Designing a nanobody against a winged helix-turn-helix transcriptional regulator

Our target is a winged helix-turn-helix transcriptional regulator from Candidatus Faecousia sp.

Target sequence: MTQSKFGVCPLFTFEKIISGKWMLPVLHRVEQNDGIRFGALLRCFPEITKATLTKQLRKLERVGFVSRTEREGYPRNVEYHLTAVGQEFLRVFSKVEDWCEIYLSDKAERQAKASSQQEGT

Starting nanobody, numbered sequentially along the chain: QVQLQESGGGLVQPGGSLRLSCAASGRNVSRFDYSWFRQAPGKEREFVAVAKKVLGRTFYADSVQGRFTVSRDDAKNTVYLQMNSLKPEDTAVYYCAILRVYLYGMYDEYWGQGTQVTVSS

Co-folded model of the target and the binder:
């Protein structure tokens, strides 16, 4: 984590979440499956290792996007839940995705128009 | 726990029409793009149409362009496929799908069980 003389950029956490291969997909699975257990989450991603998934969940818990609950019983039952902050993050990120699609649509239209104008002479 | 259920399939004569429905359940499902795919016996599953969330855009496979219309009702979490001028080659099991693509080759996919469409005289 790099600091300037004026502090750390407030976008630091956002950048860390979106730049990782696993964190956003894992967060979305927790969003869709409230109370999902580790084993079920592991099966969602055939190529992820147990160690990697553990690290992703610990980070999501540390940043406050995911909470875990441990229910009494045999065997131990650990469930993961999306927090209010995590839900708000995903809501905001959805708007970023929307903008990206608008941008790509606009770019495609500009490229098609340029090709048409070249053809006429 | 995203779930998709197709309905509206059946037997129809060439030149006829059918309307398929796909009911979606799960958290925030109105924010997804909805796709239709089909699979004829002995063939690979192929893309038919997509109803994009952003800008209300729709896209179609060349083989159905002008004959099929995809639409969505986000208040009911339902997507429709209106199939007109049906041909025997449209005979297939039709699937509703939600496909979400992430960076680094990651994706989520949710599929319905399918509904049979048979076009024969």
């Amino acid at each position: 984590m790099t600091q300037s003389k004026f502090g750390v950029c407030p976008l630091f956490t956002f950048e860390k979440i979106i730049s990782g291969k696993w964190m956003l997909p894992v967060l979305h699975r927790v969003e869709q499956n409230d109370g999902i257990r580790f084993g079920a989450l592991l099966r969602c991603f055939p190529e992820i290792t147990k160690a990697t998934l553990t690290k992703q969940l610990r980070k999501l818990e540390r940043v406050g996007f995911v909470s875990r609950t441990e229910r009494e019983g045999y065997p131990r039952n650990v469930e993961y839940h999306l927090t209010a902050v995590g839900q708000e993050f995903l809501r905001v990120f959805s708007k970023v995705e929307d903008w990206c699609e608008i941008y790509l649509s606009d770019k495609a239209e500009r490229q098609a128009k340029a090709s048409s104008q070249q053809e006429g002479t | 726990q995203v779930q998709l259920q197709e309905s509206g399939g059946g037997l129809v004569q060439p030149g006829g029409s059918l309307r398929l429905s796909c009911a979606a359940s799960g958290r925030n499902v109105s924010r997804f793009d909805y796709s239709w795919f089909r699979q004829a016996p002995g063939k690979e599953r192929e893309f038919v149409a997509v109803a994009k969330k952003v800008l209300g855009r729709t896209f179609y496979a060349d083989s159905v362009q002008g004959r099929f219309t995809v639409s969505r009702d986000d208040a009911k979490n339902t997507v429709y496929l209106q199939m007109n001028s049906l041909k025997p080659e449209d005979t297939a099991v039709y699937y509703c799908a939600i496909l979400r693509v992430y960076l680094y080759g990651m994706y989520d996919e949710y599929w319905g069980q399918g509904t049979q469409v048979t076009v024969s005289s």

All structures and binding effects here are computed estimates, and none has been tested by experiment.

We begin with R57H in the nanobody's CDR2, where R57 forms a salt bridge with the target's E109. Predicted affinity falls, and the variant has no reliable modeled pose. Histidine is shorter and mostly neutral, so it probably cannot maintain the bridge.

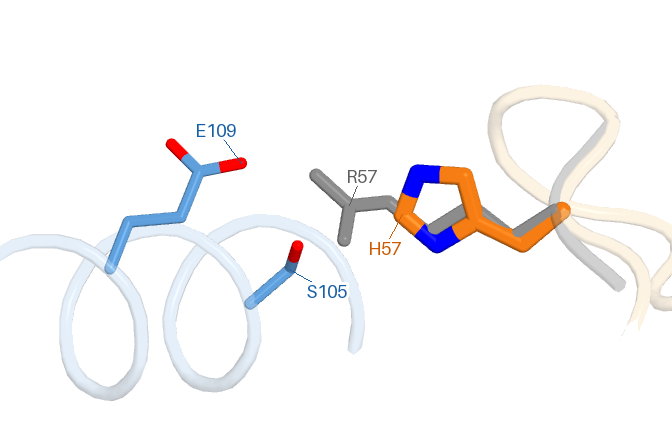
R57H near the target's S105 and E109, with the old side chain in gray, the new one in orange and target residues in blue. Here and below, any dashes link polar atoms that lie close in one sampled model; the description keeps to bonds found in a majority of the models.

Y110E, in CDR3, replaces a tyrosine that only grazes the target's R29 and Q32. This variant scores far below the parent sequence and cannot be placed with confidence. Such light contacts do not explain the loss, though the ring may help support the loop.

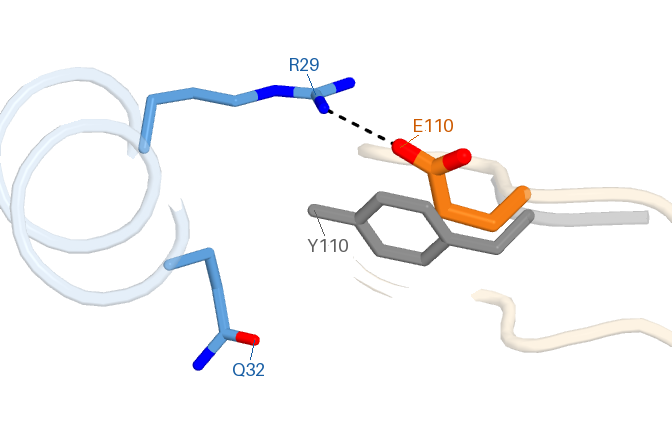
Y110E with the target's R29 and Q32.

In CDR1, G26R adds a long side chain to a glycine that sits just within reach of the target's Q32. The predicted effect is negative, and the binding pose is uncertain. Perhaps the loop needs a backbone shape that glycine adopts more easily.

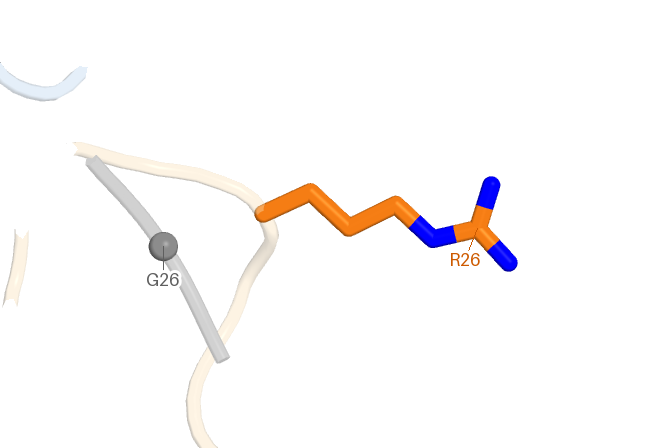
G26R, with no target residue close enough to be drawn.

Back in CDR2, L55 packs against the target's I102, and we try L55R. Predicted affinity rises. The arginine keeps that packing and adds a salt bridge to the target's D106, so its long stem and charged tip both seem to suit this acidic helix. L55R joins the parent sequence.

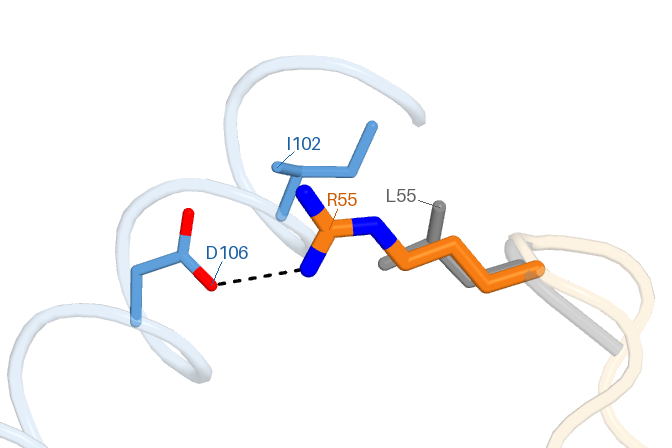
L55R with the target's I102 and D106.

The next variant combines R55G and R100Q. R55 has the contacts we just saw, while R100, in CDR3, packs against and hydrogen-bonds to the target's H28 and forms a salt bridge with its E97. Predicted affinity decreases sharply, and no dependable pose emerges. Losing positive charges that face acidic partners is a plausible cause, but we cannot divide the blame between the mutations.

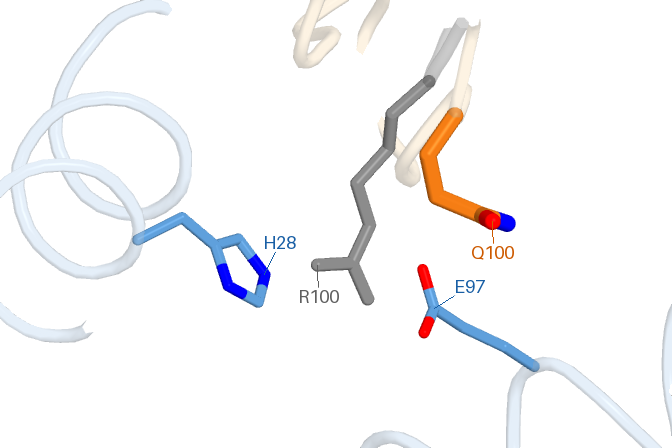
R100Q with the target's H28 and E97, the variant overlaid on the parent's pose.

K52T changes a CDR2 lysine that pairs with the target's E101. The predicted effect is strongly negative, with no trustworthy pose to inspect. A short, neutral threonine cannot make that salt bridge, and it may leave the nanobody's nearby D33 facing E101 with less charge compensation.

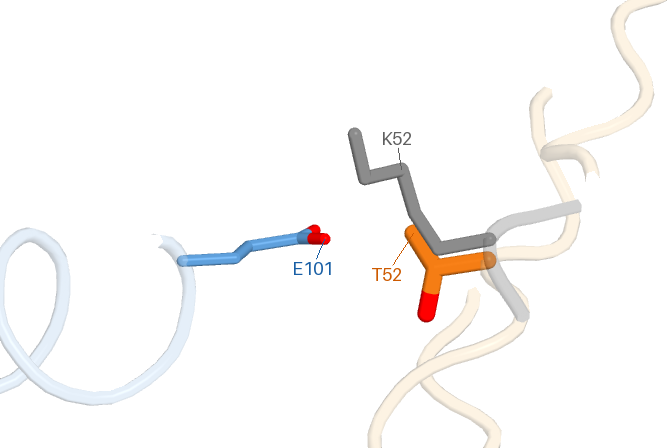
K52T with the target's E101.

Now consider Y102D in CDR3, where the tyrosine lies against the target's L24, P25 and H28. Predicted affinity falls steeply, and the model cannot settle on a placement. Aspartate likely covers too little of this largely nonpolar patch, and burying its charge would be costly.

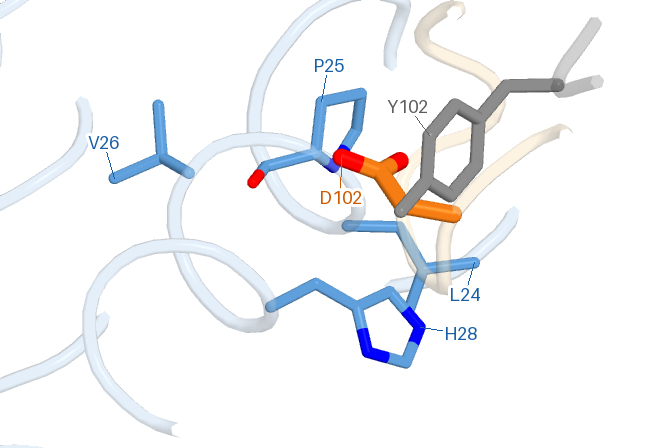
Y102D with the target's L24, P25, V26 and H28, the variant overlaid on the parent's pose.

F32Y adds a hydroxyl to a CDR1 ring that brushes the target's Q32. Predicted affinity is essentially unchanged. The tyrosine hydrogen-bonds to Q32, but the nanobody's R55 loses its packing on the target's I102, and these changes may offset each other. The parent sequence keeps its phenylalanine.

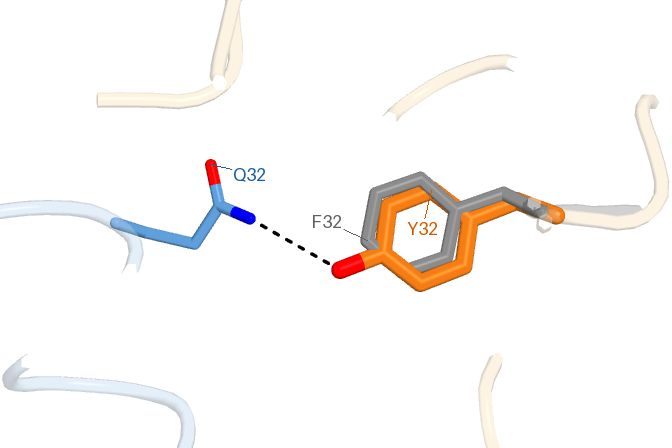
F32Y with the target's Q32.

Y104W enlarges a CDR3 residue that hydrogen-bonds to the backbone of the target's S19 and packs on G20 and K21. The variant scores below the parent sequence. The tryptophan sits elsewhere, against the target's L24, P25, H28 and F93, while the nanobody's L103 picks up the target's F93, E97 and C100. Meanwhile, the nanobody's V2 and R27 lose contacts with Q32, and R100 loses its hydrogen bond to H28. The new packing apparently does not repay the disruption.

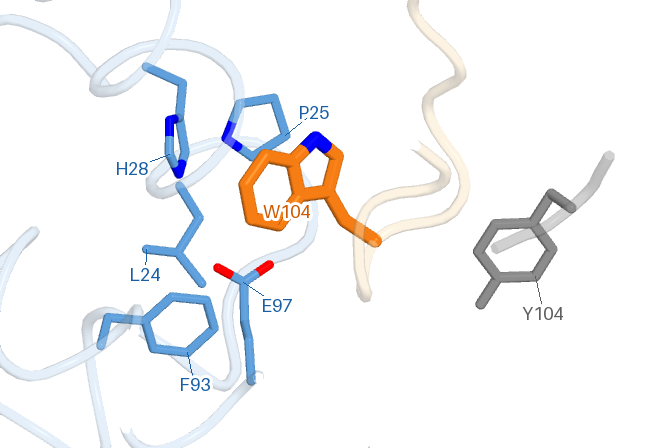
Y104W with the target's L24, P25, H28, F93 and E97, the parent overlaid on the variant's pose.

Also in CDR3, M106A trims a methionine that packs against the target's K21, W22, P25 and F45. Here predicted affinity increases. Alanine retains only the K21 contact, and R55 slips off the target's I102, but the rest of CDR3 gains. The nanobody's D108 packs on the target's F45, its E109 makes a backbone hydrogen bond to the target's R29, and its Y110 packs on that same arginine. The smaller residue probably lets the loop settle closer, and we carry M106A forward.

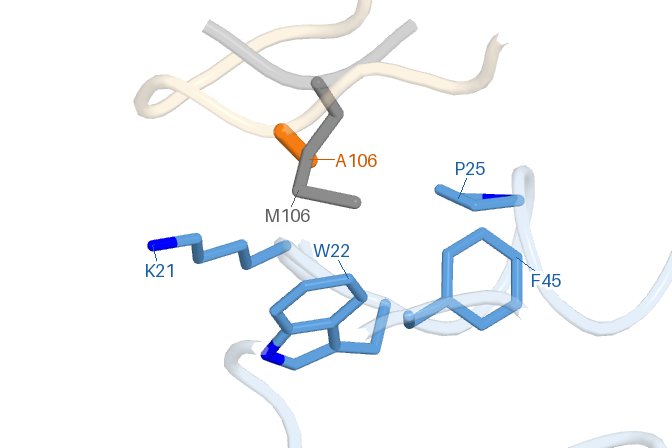
M106A with the target's K21, W22, P25 and F45.

In this parent sequence, Y104 still bonds to the target's S19 backbone and packs along S19, G20 and K21. With Y104I, the predicted effect is large and negative, and the pose becomes unreliable. A branched side chain with no ring or hydroxyl may fit this stretch poorly.

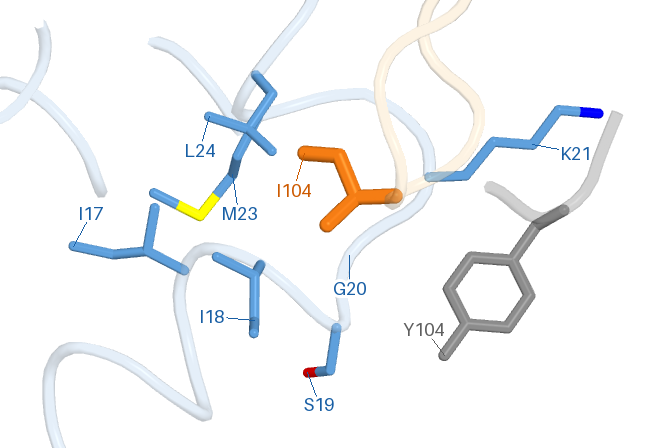
Y104I with the target's I17 through K21, M23 and L24, the variant overlaid on the parent's pose.

We turn to F32N and D33N together in CDR1. F32 makes only glancing contact with the target's Q32, and D33 sits near the like-charged E101 of the target. This variant scores above the parent sequence. N32 has no persistent target contact, and N33 just skims E101. Elsewhere, the nanobody's R27 hydrogen-bonds to the target's Q87, R31 packs on its R91, and K53 hydrogen-bonds to its S94, although Y104 loses its packing on S19. Relief of charge repulsion is a reasonable explanation, but neither mutation is tested alone. Both enter the parent sequence.

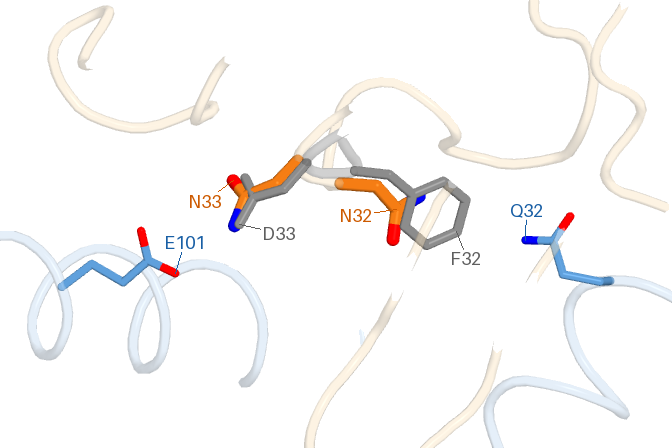
F32N and D33N with the target's Q32 and E101.

G105L places a bulky side chain on a CDR3 glycine at the edge of the target's K21. Predicted affinity decreases greatly. Leucine makes no more of that contact, and the nanobody loses Q1 packing on the target's N33, the R27 bond to Q87 and the Y104 backbone bond to K21. Losses so widely spread suggest that the glycine allows a loop shape that seats the whole nanobody.

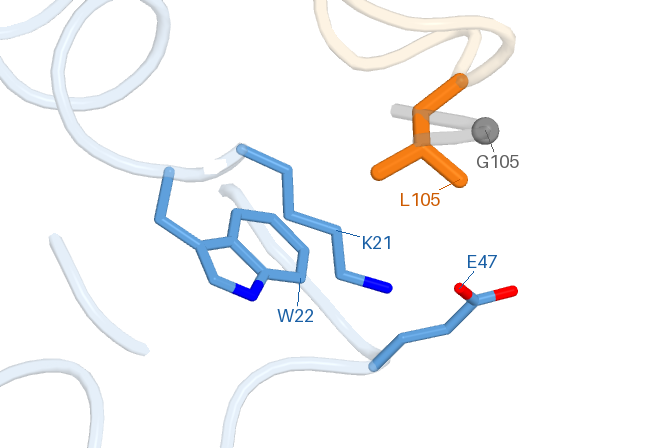
G105L with the target's K21, W22 and E47, the parent overlaid on the variant's pose.

Y102L changes the tyrosine that packs on the target's L24, P25 and H28 and now also hydrogen-bonds to H28. The variant scores far below the parent sequence, without a convincing pose. Taken with the aspartate result, this suggests that nonpolar character is not enough and that the ring, its hydroxyl or both matter.

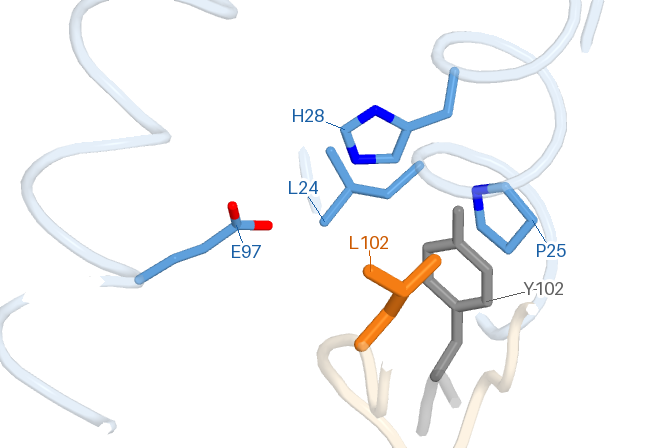
Y102L with the target's L24, P25, H28 and E97.

Y104E puts an acid where the tyrosine now packs on the target's K21 and bonds to it through the backbone. Predicted affinity falls sharply. Glutamate still packs on K21, but it lacks that hydrogen bond and forms no salt bridge with the lysine. Since tryptophan and isoleucine also lose ground here, tyrosine's particular size and shape seem to position the loop.

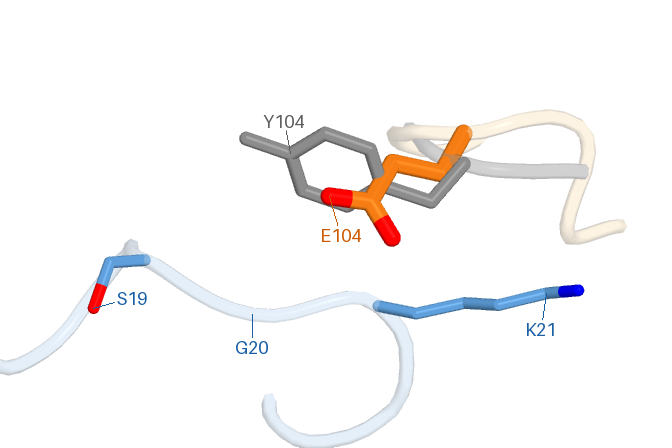
Y104E with the target's S19, G20 and K21.

The best design carries F32N, D33N, L55R and M106A. It scores far above the starting nanobody in predicted affinity, and its modeled interface is moderately confident.

Its sequence is: QVQLQESGGGLVQPGGSLRLSCAASGRNVSRNNYSWFRQAPGKEREFVAVAKKVRGRTFYADSVQGRFTVSRDDAKNTVYLQMNSLKPEDTAVYYCAILRVYLYGAYDEYWGQGTQVTVSS

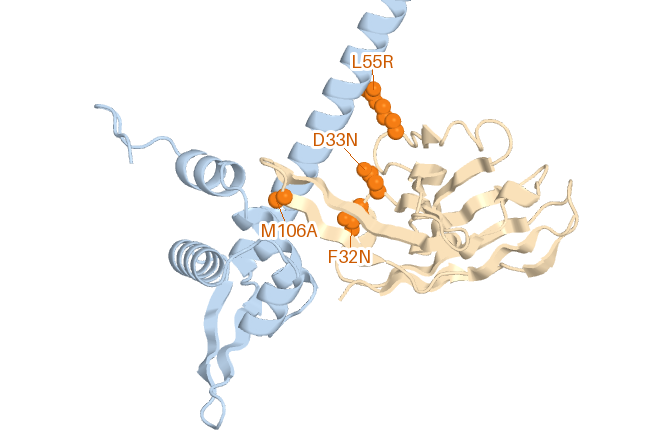
The final complex, with the target in pale blue, the nanobody in pale orange and side chains that differ from the start as orange spheres.

So what does this target want? Along its acidic helix, the predictions favor long, positive side chains on the nanobody: K53 for D98, R55 for D106 and R100 for E97, with V54 packing against D98, E101 and I102. They also favor keeping K52 and R57, although neither retains its original salt bridge in the final model. Neutral asparagines at nanobody positions 32 and 33 are favored as a pair, which argues against an acid facing the target's E101.

Around the target's K21 to R29, the predictions favor tyrosine at nanobody position 102 for L24, P25 and H28, tyrosine at 104 for K21, and tyrosine at 110 beside R29, which also pairs with the nanobody's D108. The nanobody's N-terminus and CDR1 complete the modeled interface around the target's E31, Q32 and Q87. Small residues are favored too: glycine at nanobody positions 26 and 105, and alanine at 106. The changes to avoid, by these predictions, are adding bulk at those small positions, stripping positive charge from the acidic helix's partners, and trading those CDR3 tyrosines for acids, even beside a lysine or arginine on the target.